The target is SRPBCC domain-containing protein, from Betaproteobacteria bacterium.

Target sequence: MILARVFDAPRELMWKLWTEREHIGKWWGPKGFTLPGCEMDFRPGGTYRFVMRGPDGLDNPFHGVYREIVRNERIVFTAILDELPGHELLTTVTFADEGGKTKLTVRQTTPPGEAGRGQNQGWSETLARLADLAAEETKHGRRK

Starting binder sequence: MTEEEAEEEAKEAARELLEKMRKRLEKKYKKKGGKDAKELIERILEKIIIFLAFFVPSVYEALQ

Predicted starting complex, target first:
């Protein structure tokens, strides 16, 4: 799967929203999910552990490793859901400057058919929440 | 282990997890009963599947 979206915000802000613990819990996850647990060691080889709470009210812990970090340009990280040990997914996120805006691209392996649609929907919902947060942060930064 | 064998293992693991989650939801909403409980459970499962696709995109094949 490759999903791209242009955000009306500079790369530096989008990078902060992806990489700082205080921001990740505000936008991470599909609609109806929250992130009550967020621990991260954001450096190459660093680990992270998130707890995502679903609409069923149950916590879904997952963890991973940051494999590559190029400041303001690229993050490569792994993800393993604790309930599905041994099933690792690799995600690549890129941040490209587009005239003061940011083109953000998410890349994961996508199976054909309905599976690709569902993965696309999950990331689309997640990135829409990110866009709302970026717009709010831009308003605060511009006024301050 | 081959890439094909790993994919099939991931699908089976996802199928088992979805069934576990469905059974938990059915138990949680057992007293609500009837058509309303079934509709609520399916809506929640749709959201859970979207979440699982972040880890096991083949989860949608496991539903077939």
């Amino acid at each position: 799967m490759i999903l791209a979206r242009v955000f009306d915000a500079p790369r530096e802000l989008m990078w902060k929203l992806w990489t700082e613990r205080e921001h990740i819990g505000k936008w991470w996850g599909p609609k109806g999910f929250t992130l009550p647990g967020c621990e991260m060691d954001f450096r190459p080889g660093g680990t992270y552990r998130f707890v995502m709470r679903g609409p069923d009210g149950l916590d879904n812990p997952f963890h991973g490793v940051y494999r590559e970090i190029v400041r303001n340009e690229r993050i490569v990280f792994t993800a393993i859901l604790d309930e599905l040990p041994g099933h690792e997914l690799l995600t690549t996120v890129t941040f490209a400057d587009e005239g003061g805006k940011t083109k953000l691209t998410v890349r994961q392996t996508t199976p054909p058919g309905e599976a690709g649609r569902g993965q696309n929907q999950g990331w689309s919902e997640t990135l829409a929440r990110l866009a709302d947060l970026a717009a709010e942060e831009t308003k605060h930064g511009r006024r301050k | 282990m081959t890439e094909e064998e790993a994919e099939e293992e991931a699908k089976e693991a996802a199928r088992e997890l979805l069934e576990k989650m469905r059974k938990r939801l059915e138990k949680k909403y057992k007293k609500k009963g009837g058509k309303d409980a079934k509709e609520l459970i399916e809506r929640i499962l749709e959201k859970i599947i979207i979440f699982l696709a972040f880890f096991v995109p083949s989860v949608y094949e496991a539903l077939q």

All structures and outcomes here are computed, with binding forecast from a model's score for the interface, not measured.

The starting design is the first template, the design each mutant is built from and compared with. What does p.Ile44Ser, on the binder's helix 2, do? Predicted affinity is higher, and this mutant becomes the template. Ile44 lies against the target's Asp56, while Ser44 only grazes it. Perhaps a small polar side chain is more at ease beside an acidic residue than a greasy one, though the lost contact alone doesn't explain the gain.

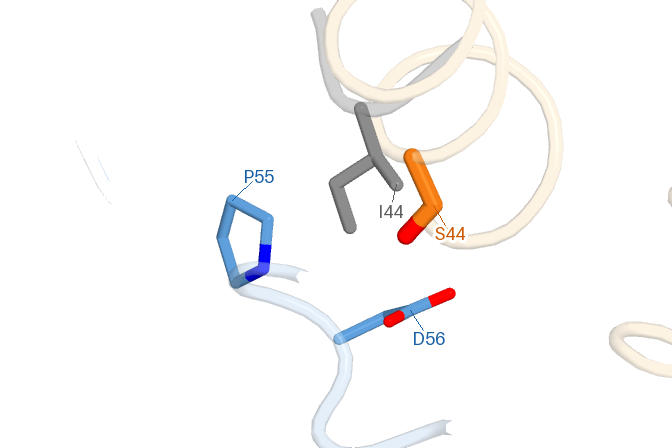
p.Ile44Ser with the target's Pro55 and Asp56; the old side chain is gray, the new one orange and the target's residues blue. These views use one predicted model apiece and draw its polar contacts as dashes; a bond that most other predictions lack is treated as absent in the text.

Next, two mutations arrive together: p.Glu7Trp on helix 1 and p.Pro57His on helix 3. Do they help as a pair? This mutant scores below the template, which stays. Trp7 reaches the target's Thr110 as well as the Pro111 that Glu7 already touches. His57 keeps Pro57's contact with the target's Gln119 but loses the one with Pro111. That loss may outweigh the tryptophan's extra reach, but the pair can't be separated.

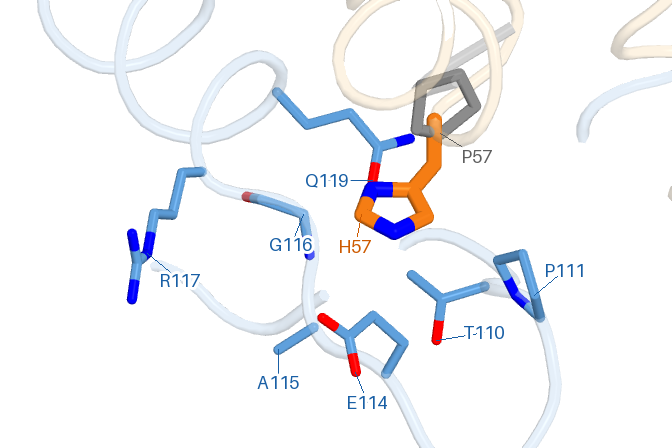
p.Pro57His with the target's Thr110, Pro111 and Gln119 among the residues drawn.

How does the template respond to p.Ala13Lys on helix 1 combined with p.Ile50Gly on helix 2? Predicted binding is about unchanged, and the template is kept. Lys13 trades Ala13's contact with the target's His87 for one with Leu84. Gly50 gives up nearly all of Ile50's hold on the target's Pro30 and Gln121. Elsewhere, the binder's Ile48 gains contact with the target's Phe33, which may offset some of that loss.

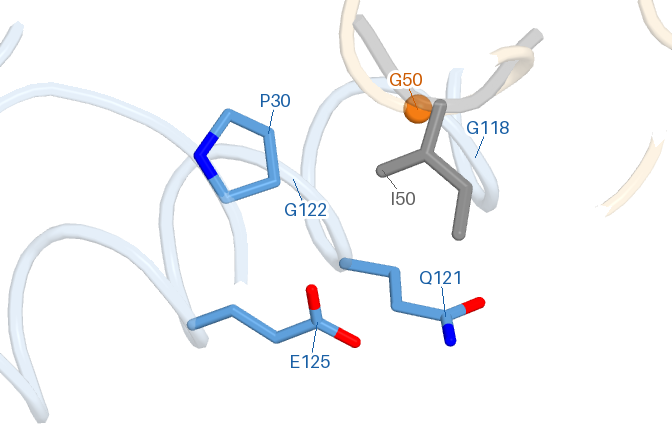
p.Ile50Gly with the target's Pro30, Gln121 and Gly122 among the residues drawn.

What if p.Phe51Ile, on helix 2, is joined by p.Pro57Gln, on helix 3? Predicted affinity is far lower, so the template doesn't change. Phe51 sits among the target's Pro30, Phe33, Met52, Asn60, Phe62 and Leu81, and Pro57 touches the target's Pro111 and Gln119. The model can't place this mutant reliably, so its new contacts can't be read, and the pair alone doesn't show which mutation does the harm.

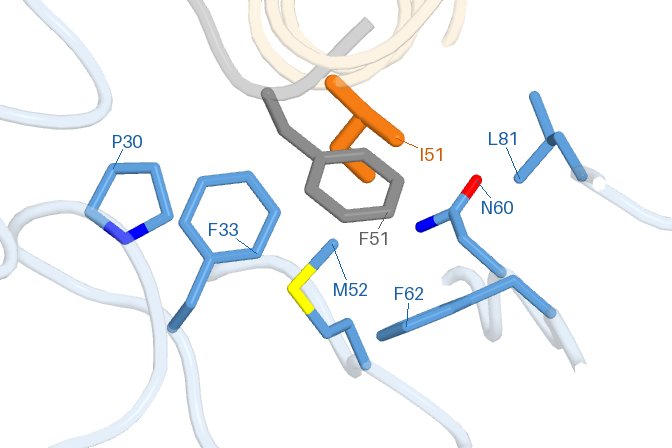
p.Phe51Ile with the target's Pro30, Phe33, Met52, Asn60, Phe62 and Leu81.

Can a smaller greasy side chain replace an aromatic one in p.Phe55Leu, on helix 2? Predicted binding is reduced, and the template stays. Phe55 covers the target's Phe62, Ala79, Ile80 and Leu81; Leu55 keeps only Phe62 and Leu81. The likely reason is size: leucine fills less of this greasy patch.

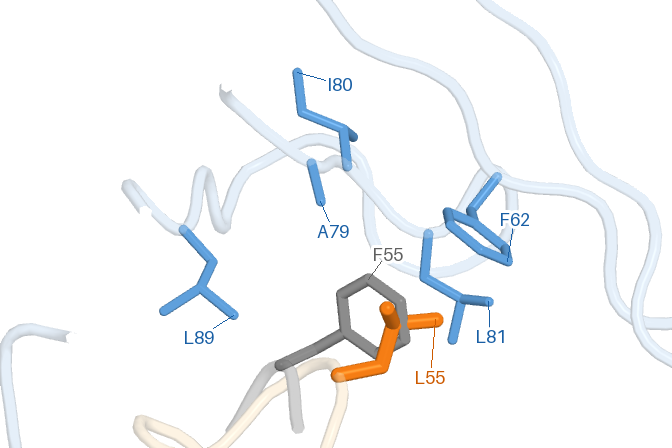
p.Phe55Leu with the target's Phe62, Ala79, Ile80, Leu81 and Leu89.

Now two neighbors on helix 2 change at once, p.Phe54Tyr and p.Phe55Glu. Where does that leave predicted binding? Far below the template, which is retained. Phe54 rests against the target's Pro30, Gly122 and Trp123, next to the greasy patch under Phe55. The mutant has no dependable modelled position. A charged glutamate probably suits that patch badly, but the tyrosine's share is unknown.

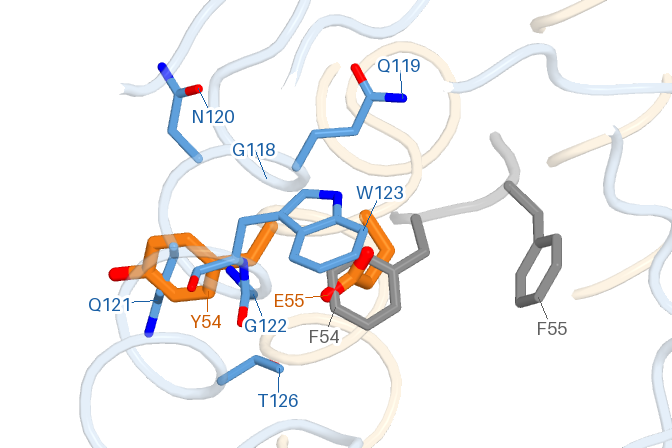
p.Phe54Tyr and p.Phe55Glu, laid onto the earlier design's pose, with the target's Gly122 and Trp123 among the residues drawn.

On helix 1, what follows from p.Lys20Met? This mutant scores below the template, which remains in place. The side chain of Lys20 hydrogen-bonds to the backbone of the target's Glu83. Met20 still touches Glu83 but can't make that bond. The binder's Arg24 forms a salt bridge with Glu83 instead, evidently without full compensation. The missing positive charge beside an acidic residue is a plausible cause.

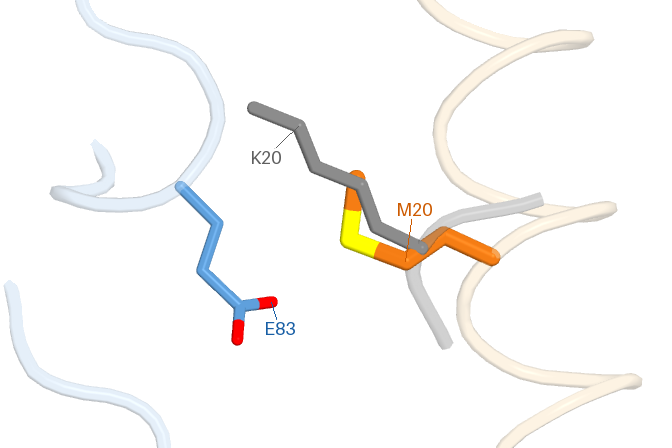
p.Lys20Met with the target's Glu83.

What does p.Phe51Ile do on its own? Predicted affinity is again far lower, and the template stands. As before, the mutant lacks a trustworthy pose, so only the old contacts are known: Phe51 amid the target's Pro30, Phe33, Met52, Asn60, Phe62 and Leu81. This mutation is therefore damaging without any change at position 57. Isoleucine, smaller and not aromatic, presumably can't fill the same space.

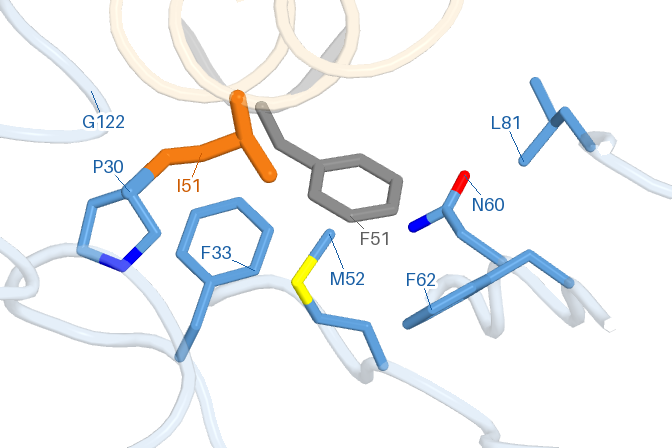
p.Phe51Ile with the target's Phe33, Met52, Phe62, Leu81 and Gly122 among the residues drawn.

Lys28, on helix 1, lies along the target's Leu58, and its side chain hydrogen-bonds to the backbone of Asp56. Would an aromatic ring serve there, as in p.Lys28Phe? Predicted binding is greatly reduced, so the template is unchanged. No reliable placement is available for the mutant. Phenylalanine can offer neither the hydrogen bond nor the positive charge, which probably matters near Asp56.

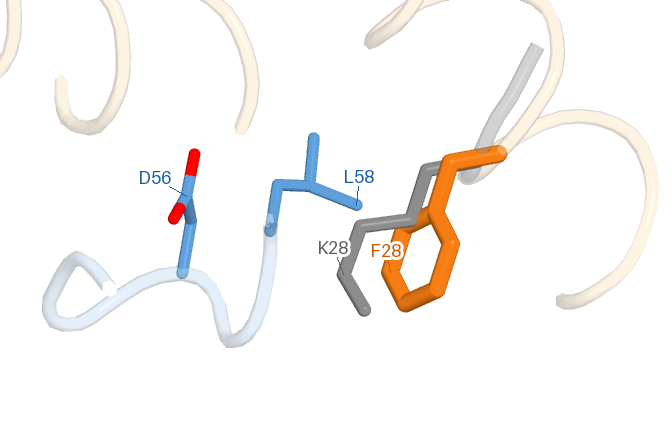
p.Lys28Phe, laid onto the earlier design's pose, with the target's Asp56 and Leu58.

Does reversing a charge matter in p.Glu7Arg, on helix 1? Predicted affinity is essentially unchanged, and the template stays as it is. Glu7 touches the target's Pro111, and Arg7 does so only faintly. Since the target residue here is uncharged, the sign of the binder's charge may count for little.

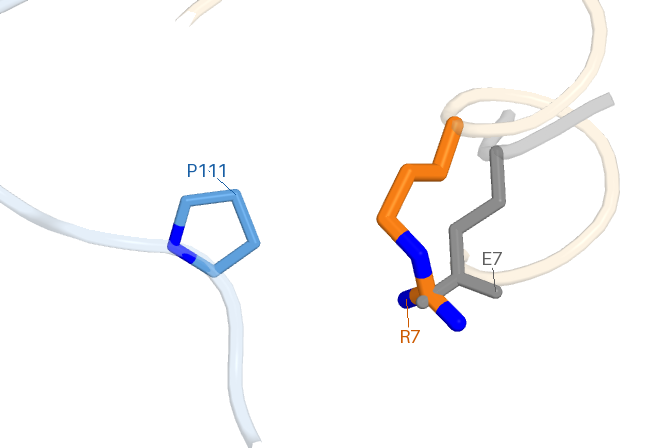
p.Glu7Arg, with the old binder laid onto the new pose, and the target's Pro111.

Back at position 55, how does a branched side chain fare in p.Phe55Ile? The mutant scores below the template, which is kept. Ile55 retains the target's Phe62 and Leu81 but loses Ala79 and Ile80, the same pattern as leucine. New contacts from the binder's Val56 to the target's Leu81 and Leu84 don't make up for it. Again, the smaller side chain probably leaves the patch less well covered.

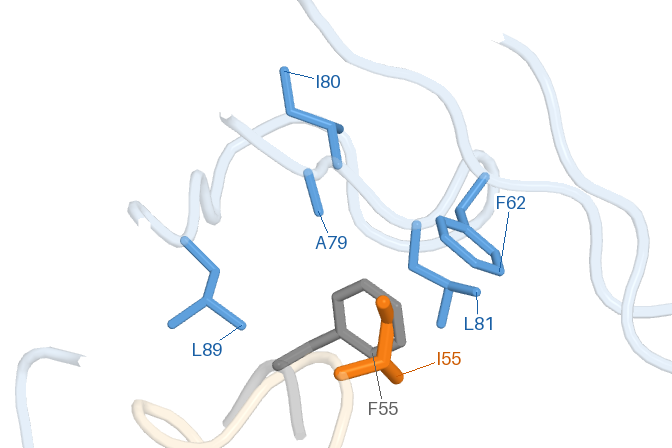
p.Phe55Ile with the target's Phe62, Ala79, Ile80, Leu81 and Leu89.

What about its neighbor, in p.Phe54Gln? Predicted affinity increases, and this mutant is the new template. Gln54 keeps the target's Gly122 and Trp123 while letting go of Pro30. Nearby, the binder's Ile50 gains contact with the target's Gly122 and Glu125. An aromatic ring seems unnecessary at this spot, though the contacts only partly account for the gain.

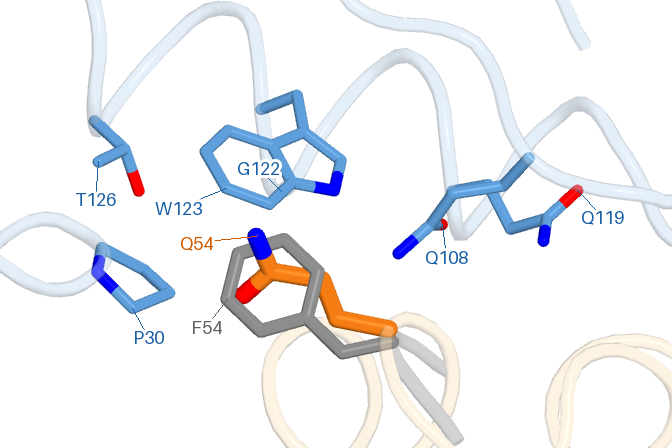
p.Phe54Gln with the target's Pro30, Gln108, Gly122, Trp123 and Thr126 among the residues drawn.

Position 20 returns with the opposite charge: what does p.Lys20Asp do? Predicted binding is reduced, and the template holds. The lysine's hydrogen bond to the backbone of the target's Glu83 disappears, and Asp20 sits close to that acidic residue. Repulsion between like charges is the probable reason, even though the binder's Arg24 gains a salt bridge with Glu83.

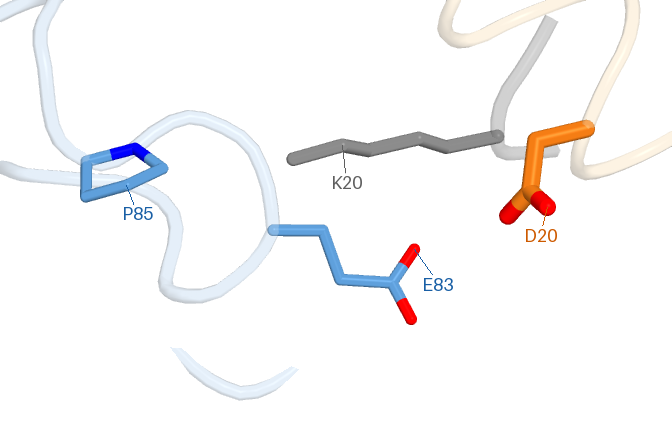
p.Lys20Asp with the target's Glu83 and Pro85.

Can the template absorb p.Arg24Thr on helix 1 together with p.Ala53Tyr on helix 2? Predicted affinity is lower, so it isn't replaced. Arg24 lies on the target's Leu58 and hydrogen-bonds to Asn60 and to the backbone of Asp59; Thr24 scarcely reaches Leu58. Tyr53 swaps Ala53's contact with the target's Gly118 for a faint one with Gln119. The short threonine may be the larger loss, but the two mutations aren't tested apart.

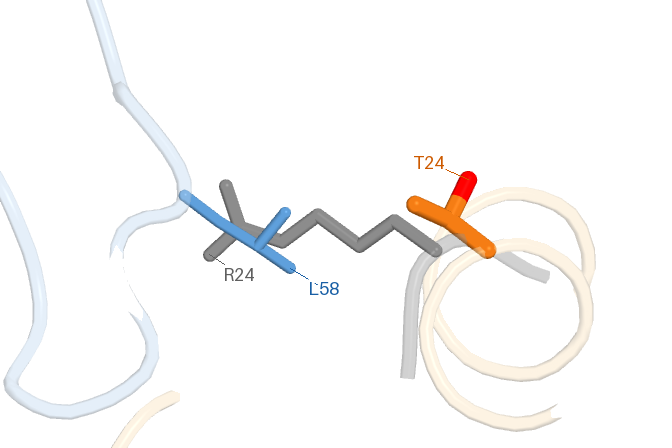
p.Arg24Thr, with the old binder laid onto the new pose, and the target's Leu58.

What does another charge reversal, p.Glu16Arg on helix 1, change? Very little: the mutant scores level with the template, which stays. Glu16 touches the target's Leu84, while Arg16 has no lasting contact with the target. That single contact perhaps contributes little to predicted binding.

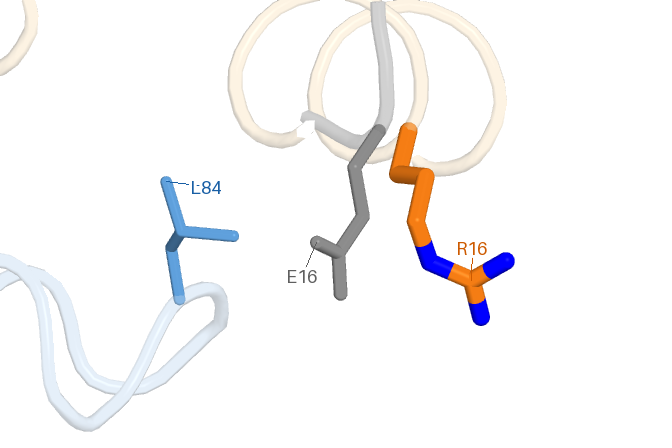
p.Glu16Arg with the target's Leu84.

Two mutations come as a pair once more, p.Val56Tyr in the loop after helix 2 and p.Glu61Asn on helix 3. What is their joint effect? Predicted binding is improved, and the mutant becomes the template. Val56 touches only the target's Leu84; Tyr56 spans Leu81, Leu84 and His87. Glu61 merely skims the target's Glu114, whereas the side chain of Asn61 hydrogen-bonds to the backbone of Pro112, Glu114 and Ala115. Either change could plausibly help, and the credit can't be divided.

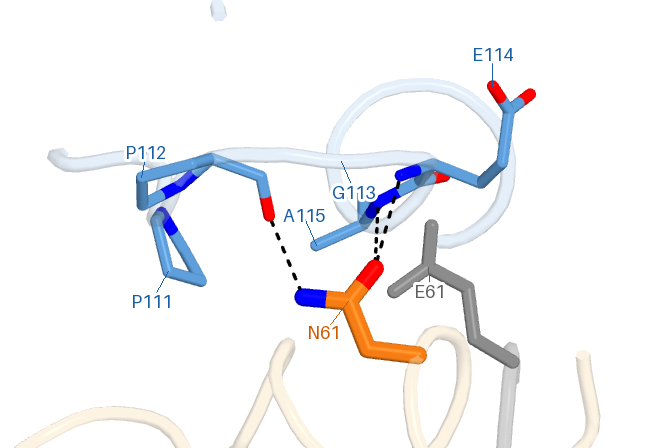
p.Glu61Asn with the target's Pro111, Pro112, Gly113, Glu114 and Ala115.

Is there room for something larger, as in p.Asn61Tyr? Predicted affinity decreases, leaving the template in place. Tyr61 loses all of Asn61's hydrogen bonds and is left with slight contact with the target's Gly113 and Ala115. The bulky ring probably can't settle where the small polar side chain does.

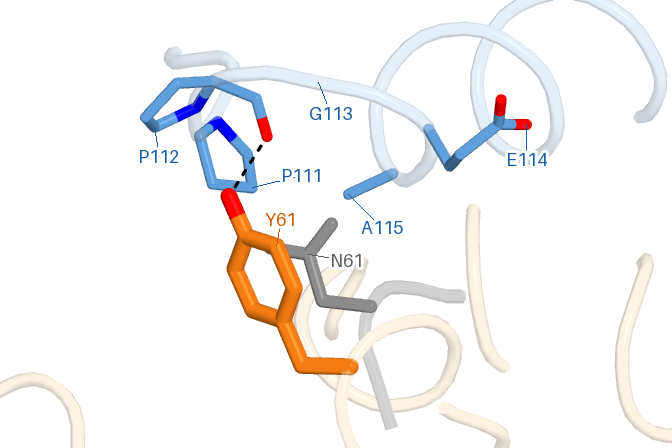
p.Asn61Tyr with the target's Pro111, Pro112, Gly113, Glu114 and Ala115.

And what does p.Gln54Met bring on helix 2? This mutant scores above the template and takes its place. Met54 keeps the target's Pro30, Gly122 and Trp123, along with its own backbone's hydrogen bond to Gln108. It exchanges Gln54's hydrogen bond to the target's Thr126 for simple contact. A less polar side chain probably suits Pro30 and Trp123 better.

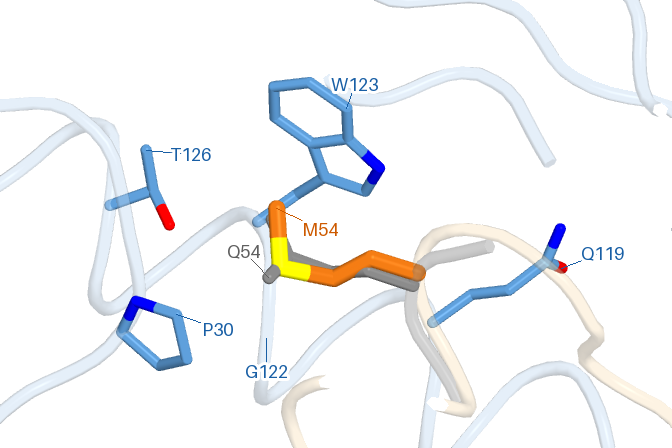
p.Gln54Met with the target's Pro30, Gln119, Gly122, Trp123 and Thr126.

This last mutant is the best design overall. It carries Ser44, Met54, Tyr56 and Asn61, and its predicted affinity is far higher than that of the starting design.

Final binder sequence: MTEEEAEEEAKEAARELLEKMRKRLEKKYKKKGGKDAKELIERSLEKIIIFLAMFYPSVYNALQ

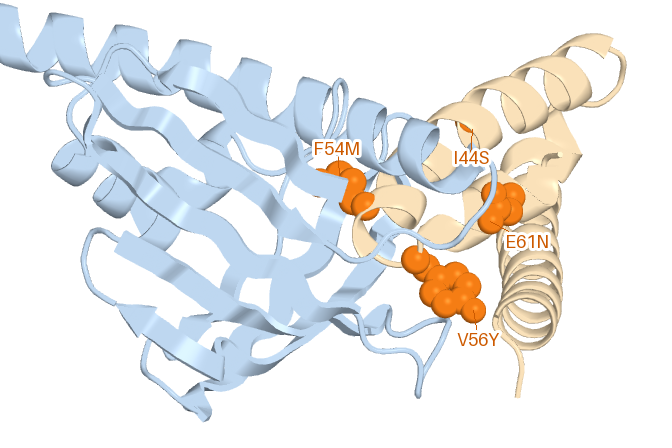
The whole final complex, with the target pale blue, the binder pale orange and the side chains that differ from the start as orange spheres.

What, then, does this target want from a binder? The predictions favor an aromatic core on helix 2. Phe51 fills a space among the target's Phe33, Met52, Phe62 and Leu81, and isoleucine there is very costly. Phe55 covers Phe62, Ala79 and Leu81, where leucine and isoleucine both fall short. Beside them, position 54 does better without its ring: glutamine improves on phenylalanine, and methionine on glutamine.

Helix 1 calls for positive charge. Lys20 suits the target's Glu83, and both a neutral and an acidic replacement lower predicted affinity. Lys28 suits the stretch around Asp56, where phenylalanine is very damaging. Arg24 looks worth keeping for its hydrogen bonds, though its only test also alters position 53.

On helix 3, position 61 favors a small side chain that can hydrogen-bond to the target's backbone; asparagine does this and tyrosine doesn't. Tyr56 is promising but arrives together with Asn61. Pro57 is best left alone for now, since both of its replacements are tested only alongside other mutations. A small polar residue is favored at position 44, while positions 7 and 16 tolerate a charge reversal and are poor places to look for gains.